# Mutating a minibinder against a DUF2190 family protein

The surface covered by this 82-residue minibinder was a patch of strands and loops on a DUF2190 family protein from unclassified Ignavibacteria, where aromatic and other nonpolar side chains lay among charged ones. All structures and binding effects described here were computed, and none was measured.

Target sequence: MSISNKTYQPVQLVTIKANEDLPAFRFVNYSGNLCQTETLALGVTEVDWKDGDYASVVTLGTIIVETDSAIDVGVPVTSSDQGKAMAASGTVPVNGVALDACSGAGFIRIKLVP

Starting binder: SNYPYRVEAIVAPTAEDESGLLMVRVFMNIFELDENGEPEEPPVESLVITVFARSLEEAKEKAREFLRENFPGREYKYIFRN

A model of the two together, with the target as the first chain:
């Protein structure tokens, strides 16, 4: 609720058992953990999930993700620490493409890539 | 099946318009119960619906109605949390 006036359109969701607490709007990997830096995500959470929950993860469409660095519109996005988002550079996994810009820590919309 | 089902649900308001109408996403995991009344893992359904409501209580009622309409003949025990 408090995050924004931004709207997003989830198209596909996958349920996965959480292997740790998963805060809202973070990249989650295929093991049910928050993504580590420069790793491929299954998708993004919409709400907080607790360890052991059967979490709903948005895997296709658009979604809000928490950022920890500056990102420009149209820039490929990869995971940072704790499942946050940063601009992708080099040959790292791309989890999405930015729909909004941010100057650092914040929240932006991304288009998820398969 | 005549066995009770357990619904674990998270009710998340995501937007509010000028009139106070909420857009609420309701995340539901539906479990079958074993002979001892304990939930069997994994859930048999995982659902997310979007409802419009003037309160979280109304959103919960709309979610219950949705389940009754789409899975008739089931008896549910609800746990709503956040």
């Amino acid at each position: 609720m408090s995050i924004s006036n931004k709207t997003y359109q989830p198209v596909q969701l996958v349920t996965i058992k959480a292997n740790e607490d998963l805060p809202a709007f973070r990249f989650v990997n295929y093991s049910g953990n928050l993504c580590q830096t420069e790793t491929l995500a299954l998708g993004v959470t919409e709400v907080d999930w607790k360890d052991g929950d059967y979490a709903s993860v948005v895997t296709l469409g658009t979604i809000i993700v928490e950022t920890d660095s500056a990102i420009d519109v149209g820039v490929p996005v990869t995971s940072s620490d704790q499942g946050k988002a940063m601009a992708a550079s080099g040959t790292v996994p791309v989890n999405g493409v930015a729909l909004d810009a941010c100057s650092g820590a914040g929240f932006i919309r991304i288009k998820l890539v398969p | 099946s005549n066995y009770p089902y357990r619904v674990e649900a998270i009710v998340a308001p995501t937007a509010e318009d000028e009139s106070g109408l909420l857009m609420v996403r309701v995340f539901m995991n539906i479990f079958e119960l074993d002979e001892n009344g304990e939930p069997e893992e994994p859930p048999v359904e995982s659902l997310v619906i979007t409802v419009f409501a003037r309160s979280l209580e109304e959103a919960k009622e709309k979610a219950r109605e949705f389940l009754r309409e789409n899975f008739p003949g089931r008896e549910y025990k609800y746990i709503f949390r956040n």

In the starting model, binder F27 rested against target E46, V47, W49 and S56, with binder I10 also touching V47 and W49. Binder N29, F31, E41, P42 and P43 gathered around target Y54. Salt bridges joined binder R25, E41 and R81 to target E46, K17 and D53, respectively. Each variant was built on the running best, initially this design, and compared with it.

## A12V

As far as predicted binding went, A12V was detrimental. In the binder's first strand, alanine had only grazed target V47. Valine made fuller contact, but binder I10 lost its own contact with V47, suggesting that the larger side chain displaced existing packing. Alanine was kept.

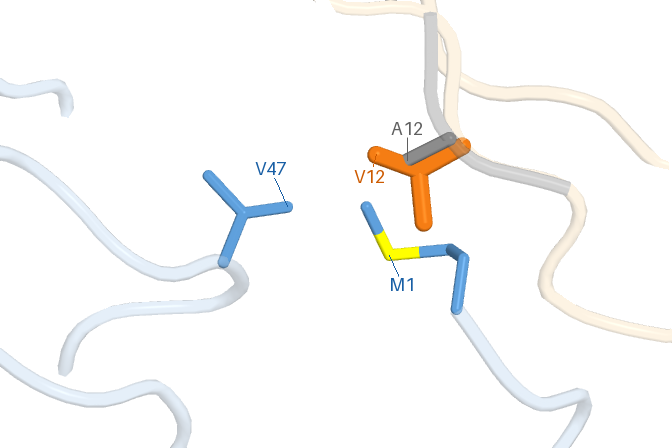
A12V beside target M1 and V47, with the old side chain in gray, the new one in orange and target residues in blue. Throughout, dashed lines are the polar contacts of just the one model drawn; the text goes by what most predictions agree on, which may be fewer bonds.

## P42M

The P42M mutant was classified by the prediction as affinity-reducing. Methionine touched target Y54 as the loop proline had, but binder F31 and E41 lost their contacts with that tyrosine. Proline restricts the backbone and may have held these neighbors in position. It stayed.

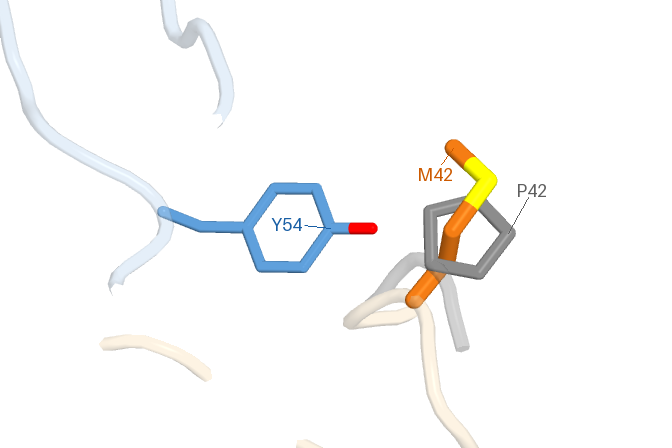
P42M next to target Y54.

## I10V+R74Y

The binder with I10V+R74Y was expected to bind more avidly than the running best. In the first strand, the smaller valine kept isoleucine's contact with target W49 and gave up V47. Loop position 74 made no lasting target contact with either side chain.

The binder also shifted. Its T14 gained a hydrogen bond to target Y8 and packing against Y8 and E46, while its P13 left target M1 and its R81 lost the salt bridge to target D53. A shorter side chain may have allowed this resettling, but neither mutation was tested alone. Both were carried forward.

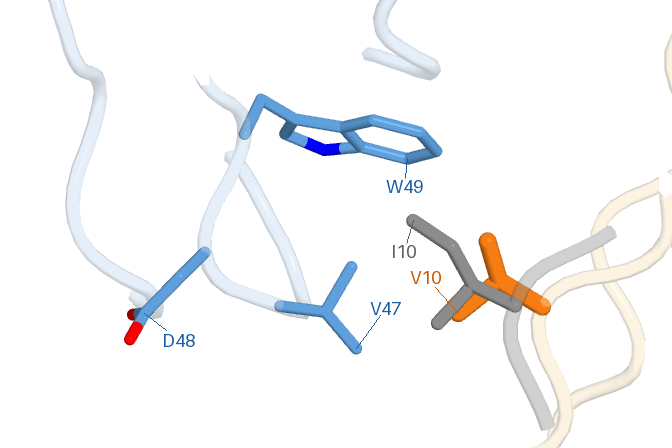
I10V with target V47, D48 and W49.

## T14I

With T14I, the binder's modelled hold on the target loosened greatly. The first-strand threonine had hydrogen-bonded to target Y8 and lain against Y8 and E46. Isoleucine only brushed them, and binder A15 and M23 lost contacts in the target's N-terminal segment. Both side chains are beta-branched, so the missing hydroxyl or the extra bulk was the likely cause. Threonine remained.

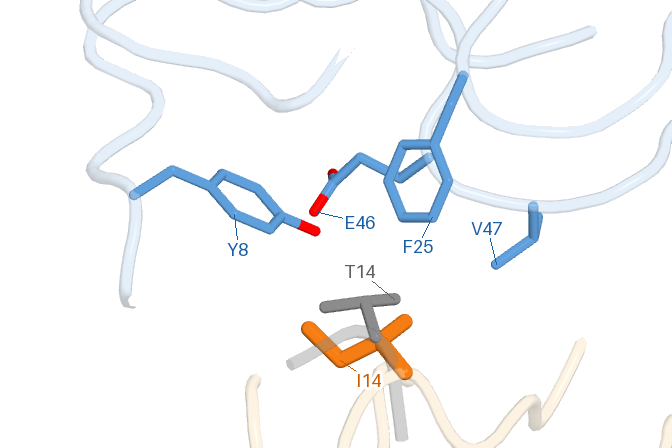
T14I among target Y8, F25, E46 and V47.

## V48T

Introducing V48T gave tighter predicted binding. Valine in the third strand had packed against target L13, whereas threonine only skimmed target L13 and S56. Binder M23 and R25 also lost contact with target P10. A small polar residue may suit this spot, but the contacts did not explain the gain. V48T joined I10V+R74Y in the running best.

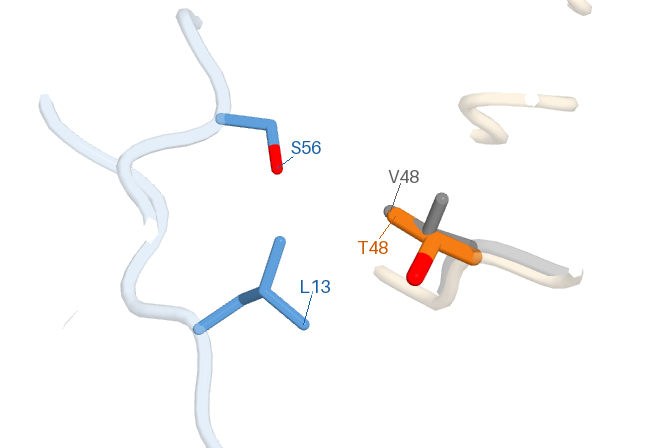
V48T near target L13 and S56.

## E16Q+E41D

For E16Q+E41D, the predicted call was a large reduction in binding. In the first strand, binder E16 had formed backbone-to-backbone hydrogen bonds with target I3, N5 and K6. Glutamine lost these, and binder T14 lost its bonds to target I3 and Y8. In the loop, aspartate preserved the interactions of E41 with target K17 and Y54. This pointed toward E16Q without isolating it, and the pair was dropped.

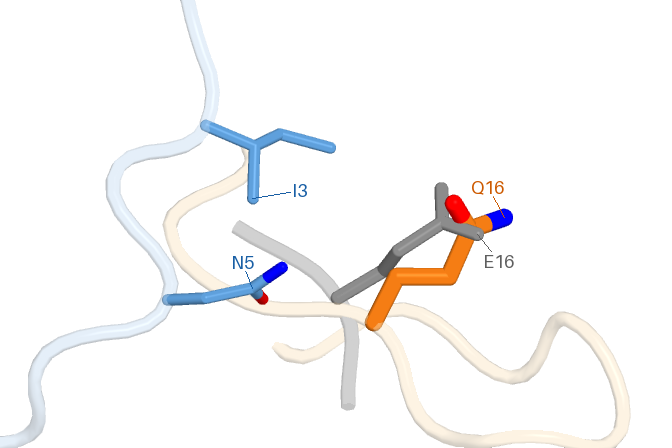
E16Q near target I3 and N5, with the old binder laid onto the new pose.

## E16Q+R25F

In terms of computed binding, E16Q+R25F was highly detrimental. The backbone bonds at position 16 vanished again as the binder shifted. In the second strand, phenylalanine could not replace arginine's salt bridge to target E46 and made only glancing contact. Either change could have done the damage, and neither was kept.

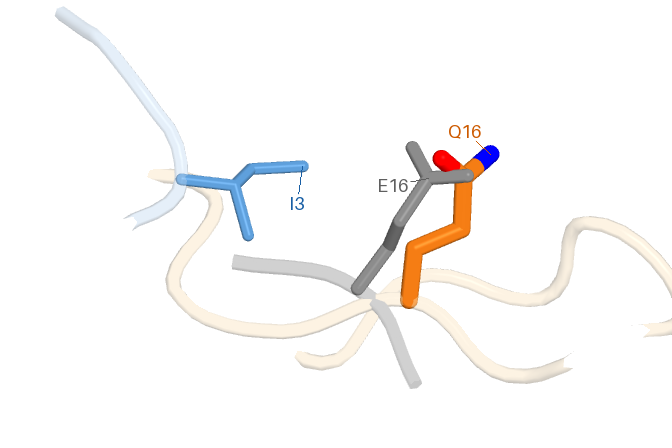
E16Q near target I3, with the old binder superimposed on the new pose.

## N29H

The N29H mutant fell into the predicted affinity-reducing class. In the second strand, histidine kept asparagine's hydrogen bond to the backbone of target Y54 and added packing against that residue. However, binder F31 lost contact with Y54, binder E41 its salt bridge to target K17, and binder S46 its hydrogen bond to target T15. The ring probably crowded an occupied site, and asparagine stayed.

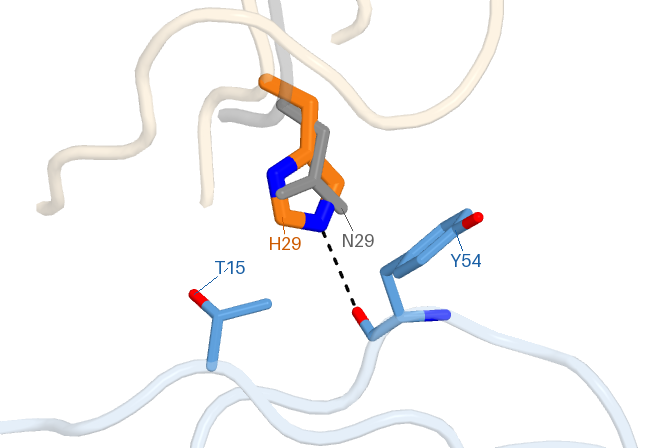
N29H with target T15 and Y54.

## D17N

The binder with D17N was expected to bind far less avidly than the running best. The first-strand aspartate had only lightly touched target N5, K6 and T7, and asparagine made no stable contact. Binder T14 also lost its bonds to target I3 and Y8. Since the two side chains are similar in size, the negative charge may have helped position the target segment bearing K6. Aspartate was retained.

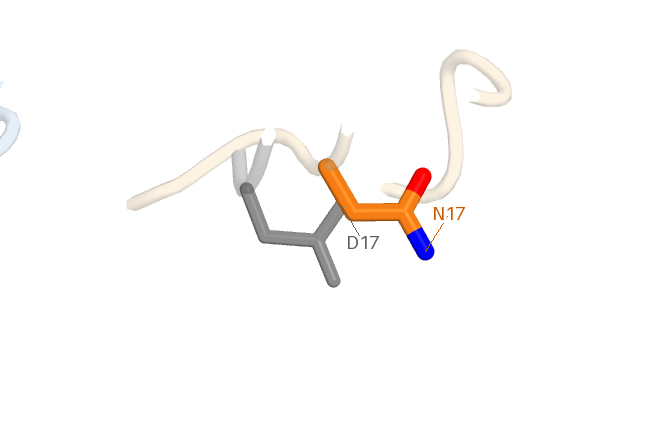
D17N, with the old binder laid onto the new pose and no target residue close enough to draw.

## E8K+T14I

With E8K+T14I, the predicted hold on the target loosened sharply. Binder position 8, in the first strand, had no persistent target contact before or after its charge reversal. Isoleucine at 14 lost the hydrogen bonds to target Y8 and I3, and binder A15 and E16 shed contacts too. This resembled T14I alone, leaving the effect of E8K unknown. The pair was set aside.

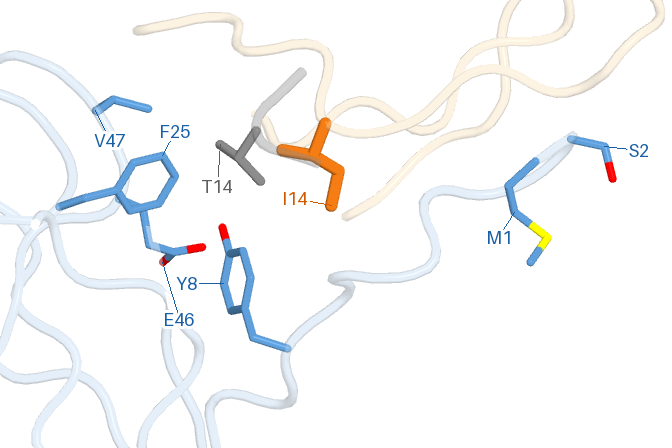
T14I with target residues including S2, Y8 and E46.

## R25E+E41M

Introducing R25E+E41M led to looser binding in the model. Glutamate at 25 still touched target E46, but placed like charges together where a salt bridge had been. Methionine at 41 stayed against target Y54 while losing the hydrogen bond to it and the salt bridge to target K17. New contacts from binder M23 and T48 apparently did not compensate, and the running best stood.

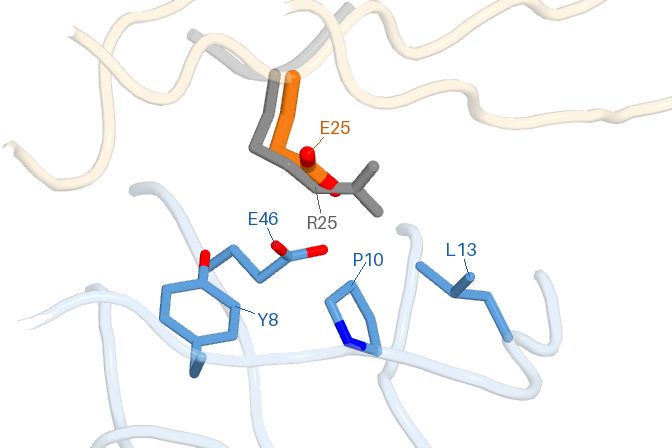
R25E among target Y8, P10, L13 and E46.

## M23L+F27K

The predicted call on M23L+F27K was greatly reduced binding. In the second strand, M23 had lain against target T7 and Y8, and F27 against the patch around target V47 and W49. The variant could not be placed reliably on the target, so its contacts were unknown. Burying a lysine's charge against nonpolar residues is generally costly, although M23L may also have contributed. Neither was adopted.

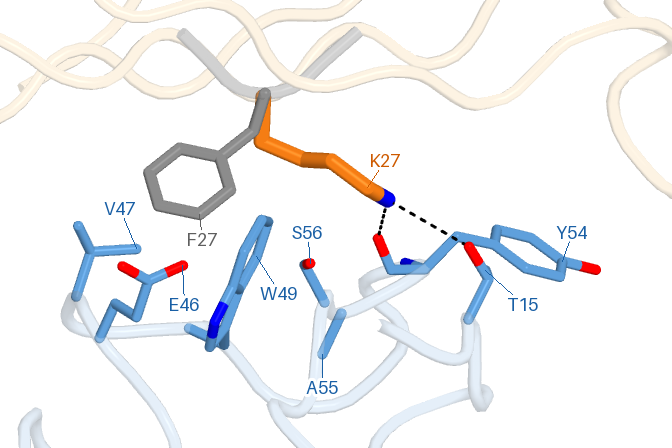
F27K with target residues including E46, V47, W49 and S56.

## E16M+T48L

Where predicted binding was concerned, E16M+T48L was strongly detrimental. Methionine at 16 packed against target K6, T7 and Y8, but the backbone hydrogen bonds made by glutamate were gone. Leucine at 48 restored packing with target L13, while binder S46 lost its packing with target T15. The added nonpolar contact seemed a poor exchange for backbone pairing, though the two mutations were not separated. Both were discarded.

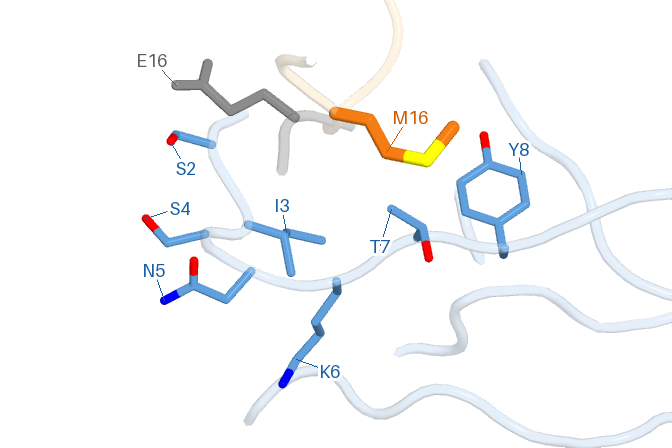
E16M along target residues S2 through Y8.

## V10T+E41R

The V10T+E41R mutant was computed to be strongly affinity-reducing. Position 10 touched the target only lightly as either valine or threonine. Arginine at 41 still lay against target Y54 but lost the hydrogen bond to it and the salt bridge to target K17, and binder E16 and E18 lost contacts farther away. Repulsion from K17 was plausible, but V10T could have shared the blame. The pair was not kept.

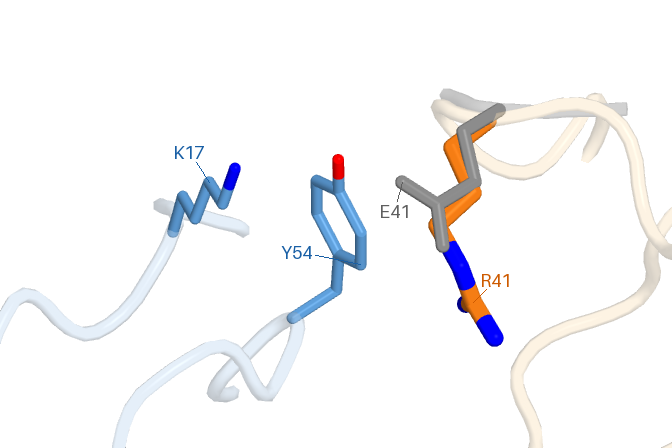
E41R beside target K17 and Y54.

## R81Y

The binder with R81Y was expected to bind about as avidly as the running best. In the fourth strand, tyrosine hydrogen-bonded to the backbone of target D48 just as arginine had, suggesting that this contact needed no positive charge. With no clear gain, arginine stayed.

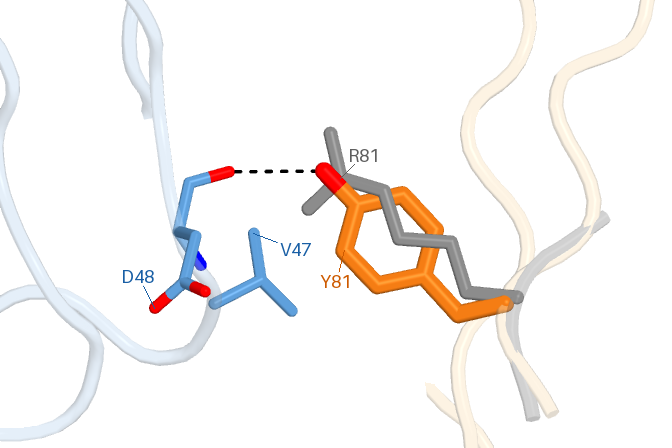
R81Y near target V47 and D48.

## A15L

With A15L, the modelled hold on the target became much looser. The first-strand alanine had fitted against target T7 and Y8, with a backbone hydrogen bond to target S2. Leucine reached target I3 and K6 as well but lost that bond, and binder E16, E18 and M23 lost contacts with the same segment. Its bulk probably pushed the segment out of alignment. Alanine remained.

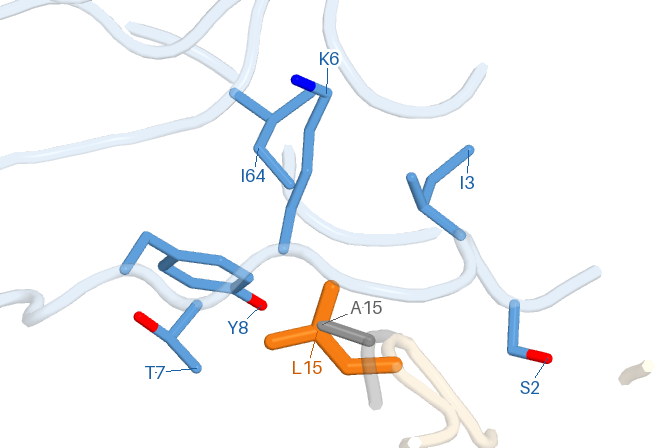
A15L among target S2, I3, K6, T7, Y8 and I64.

## R25Y

Introducing R25Y produced far looser predicted binding. Arginine had supplied both packing and a salt bridge at target E46, and with tyrosine no trustworthy arrangement of the complex emerged. Lost charge may not have been the whole cause, since the variant containing R25E suffered less than those with aromatic rings here. A flexible side chain may also have mattered. Arginine was kept.

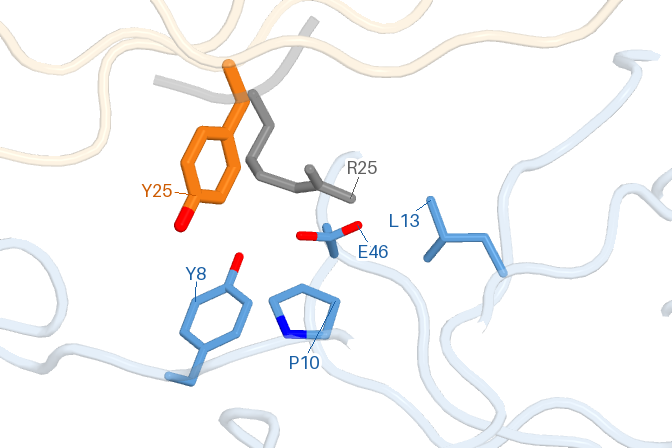
R25Y with target Y8, P10, L13 and E46.

## The final design

The best design overall carried I10V+V48T+R74Y. It was predicted to bind far better than the starting binder, and its interface was modelled with confidence.

Final binder: SNYPYRVEAVVAPTAEDESGLLMVRVFMNIFELDENGEPEEPPVESLTITVFARSLEEAKEKAREFLRENFPGYEYKYIFRN

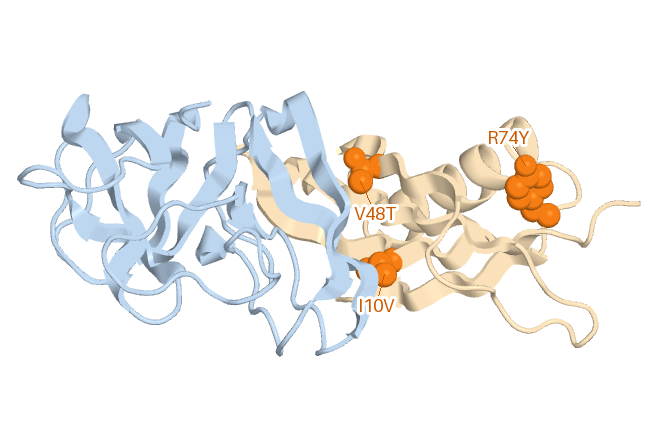
The whole final complex, with the target in pale blue, the binder in pale orange and the side chains that differ from the start as orange spheres.

## What this target wants from a binder

The predictions favored a first strand that paired with the backbone of the target's N-terminal segment. That pairing went with a hydroxyl-bearing threonine at binder position 14, a small alanine at 15, and acidic residues at 16 and 17. Larger nonpolar side chains or neutral amides here appeared only in much poorer variants, even at a position that made little direct contact.

Elsewhere, the favored binder placed an aromatic F27 against target V47 and W49, a positive R25 opposite target E46, and a negative E41 opposite target K17, although positions 27 and 41 were changed only in pairs. Around target Y54, the compact N29 and rigid P42 of the binder were preferred. Valine at binder position 10, introduced with tyrosine at 74, and threonine at 48 accompanied the gains, while position 81 accepted arginine or tyrosine.

The predictions argued against aromatic rings at binder position 25, like charges facing target E46 or K17, and added bulk that won a local contact at the expense of neighboring ones.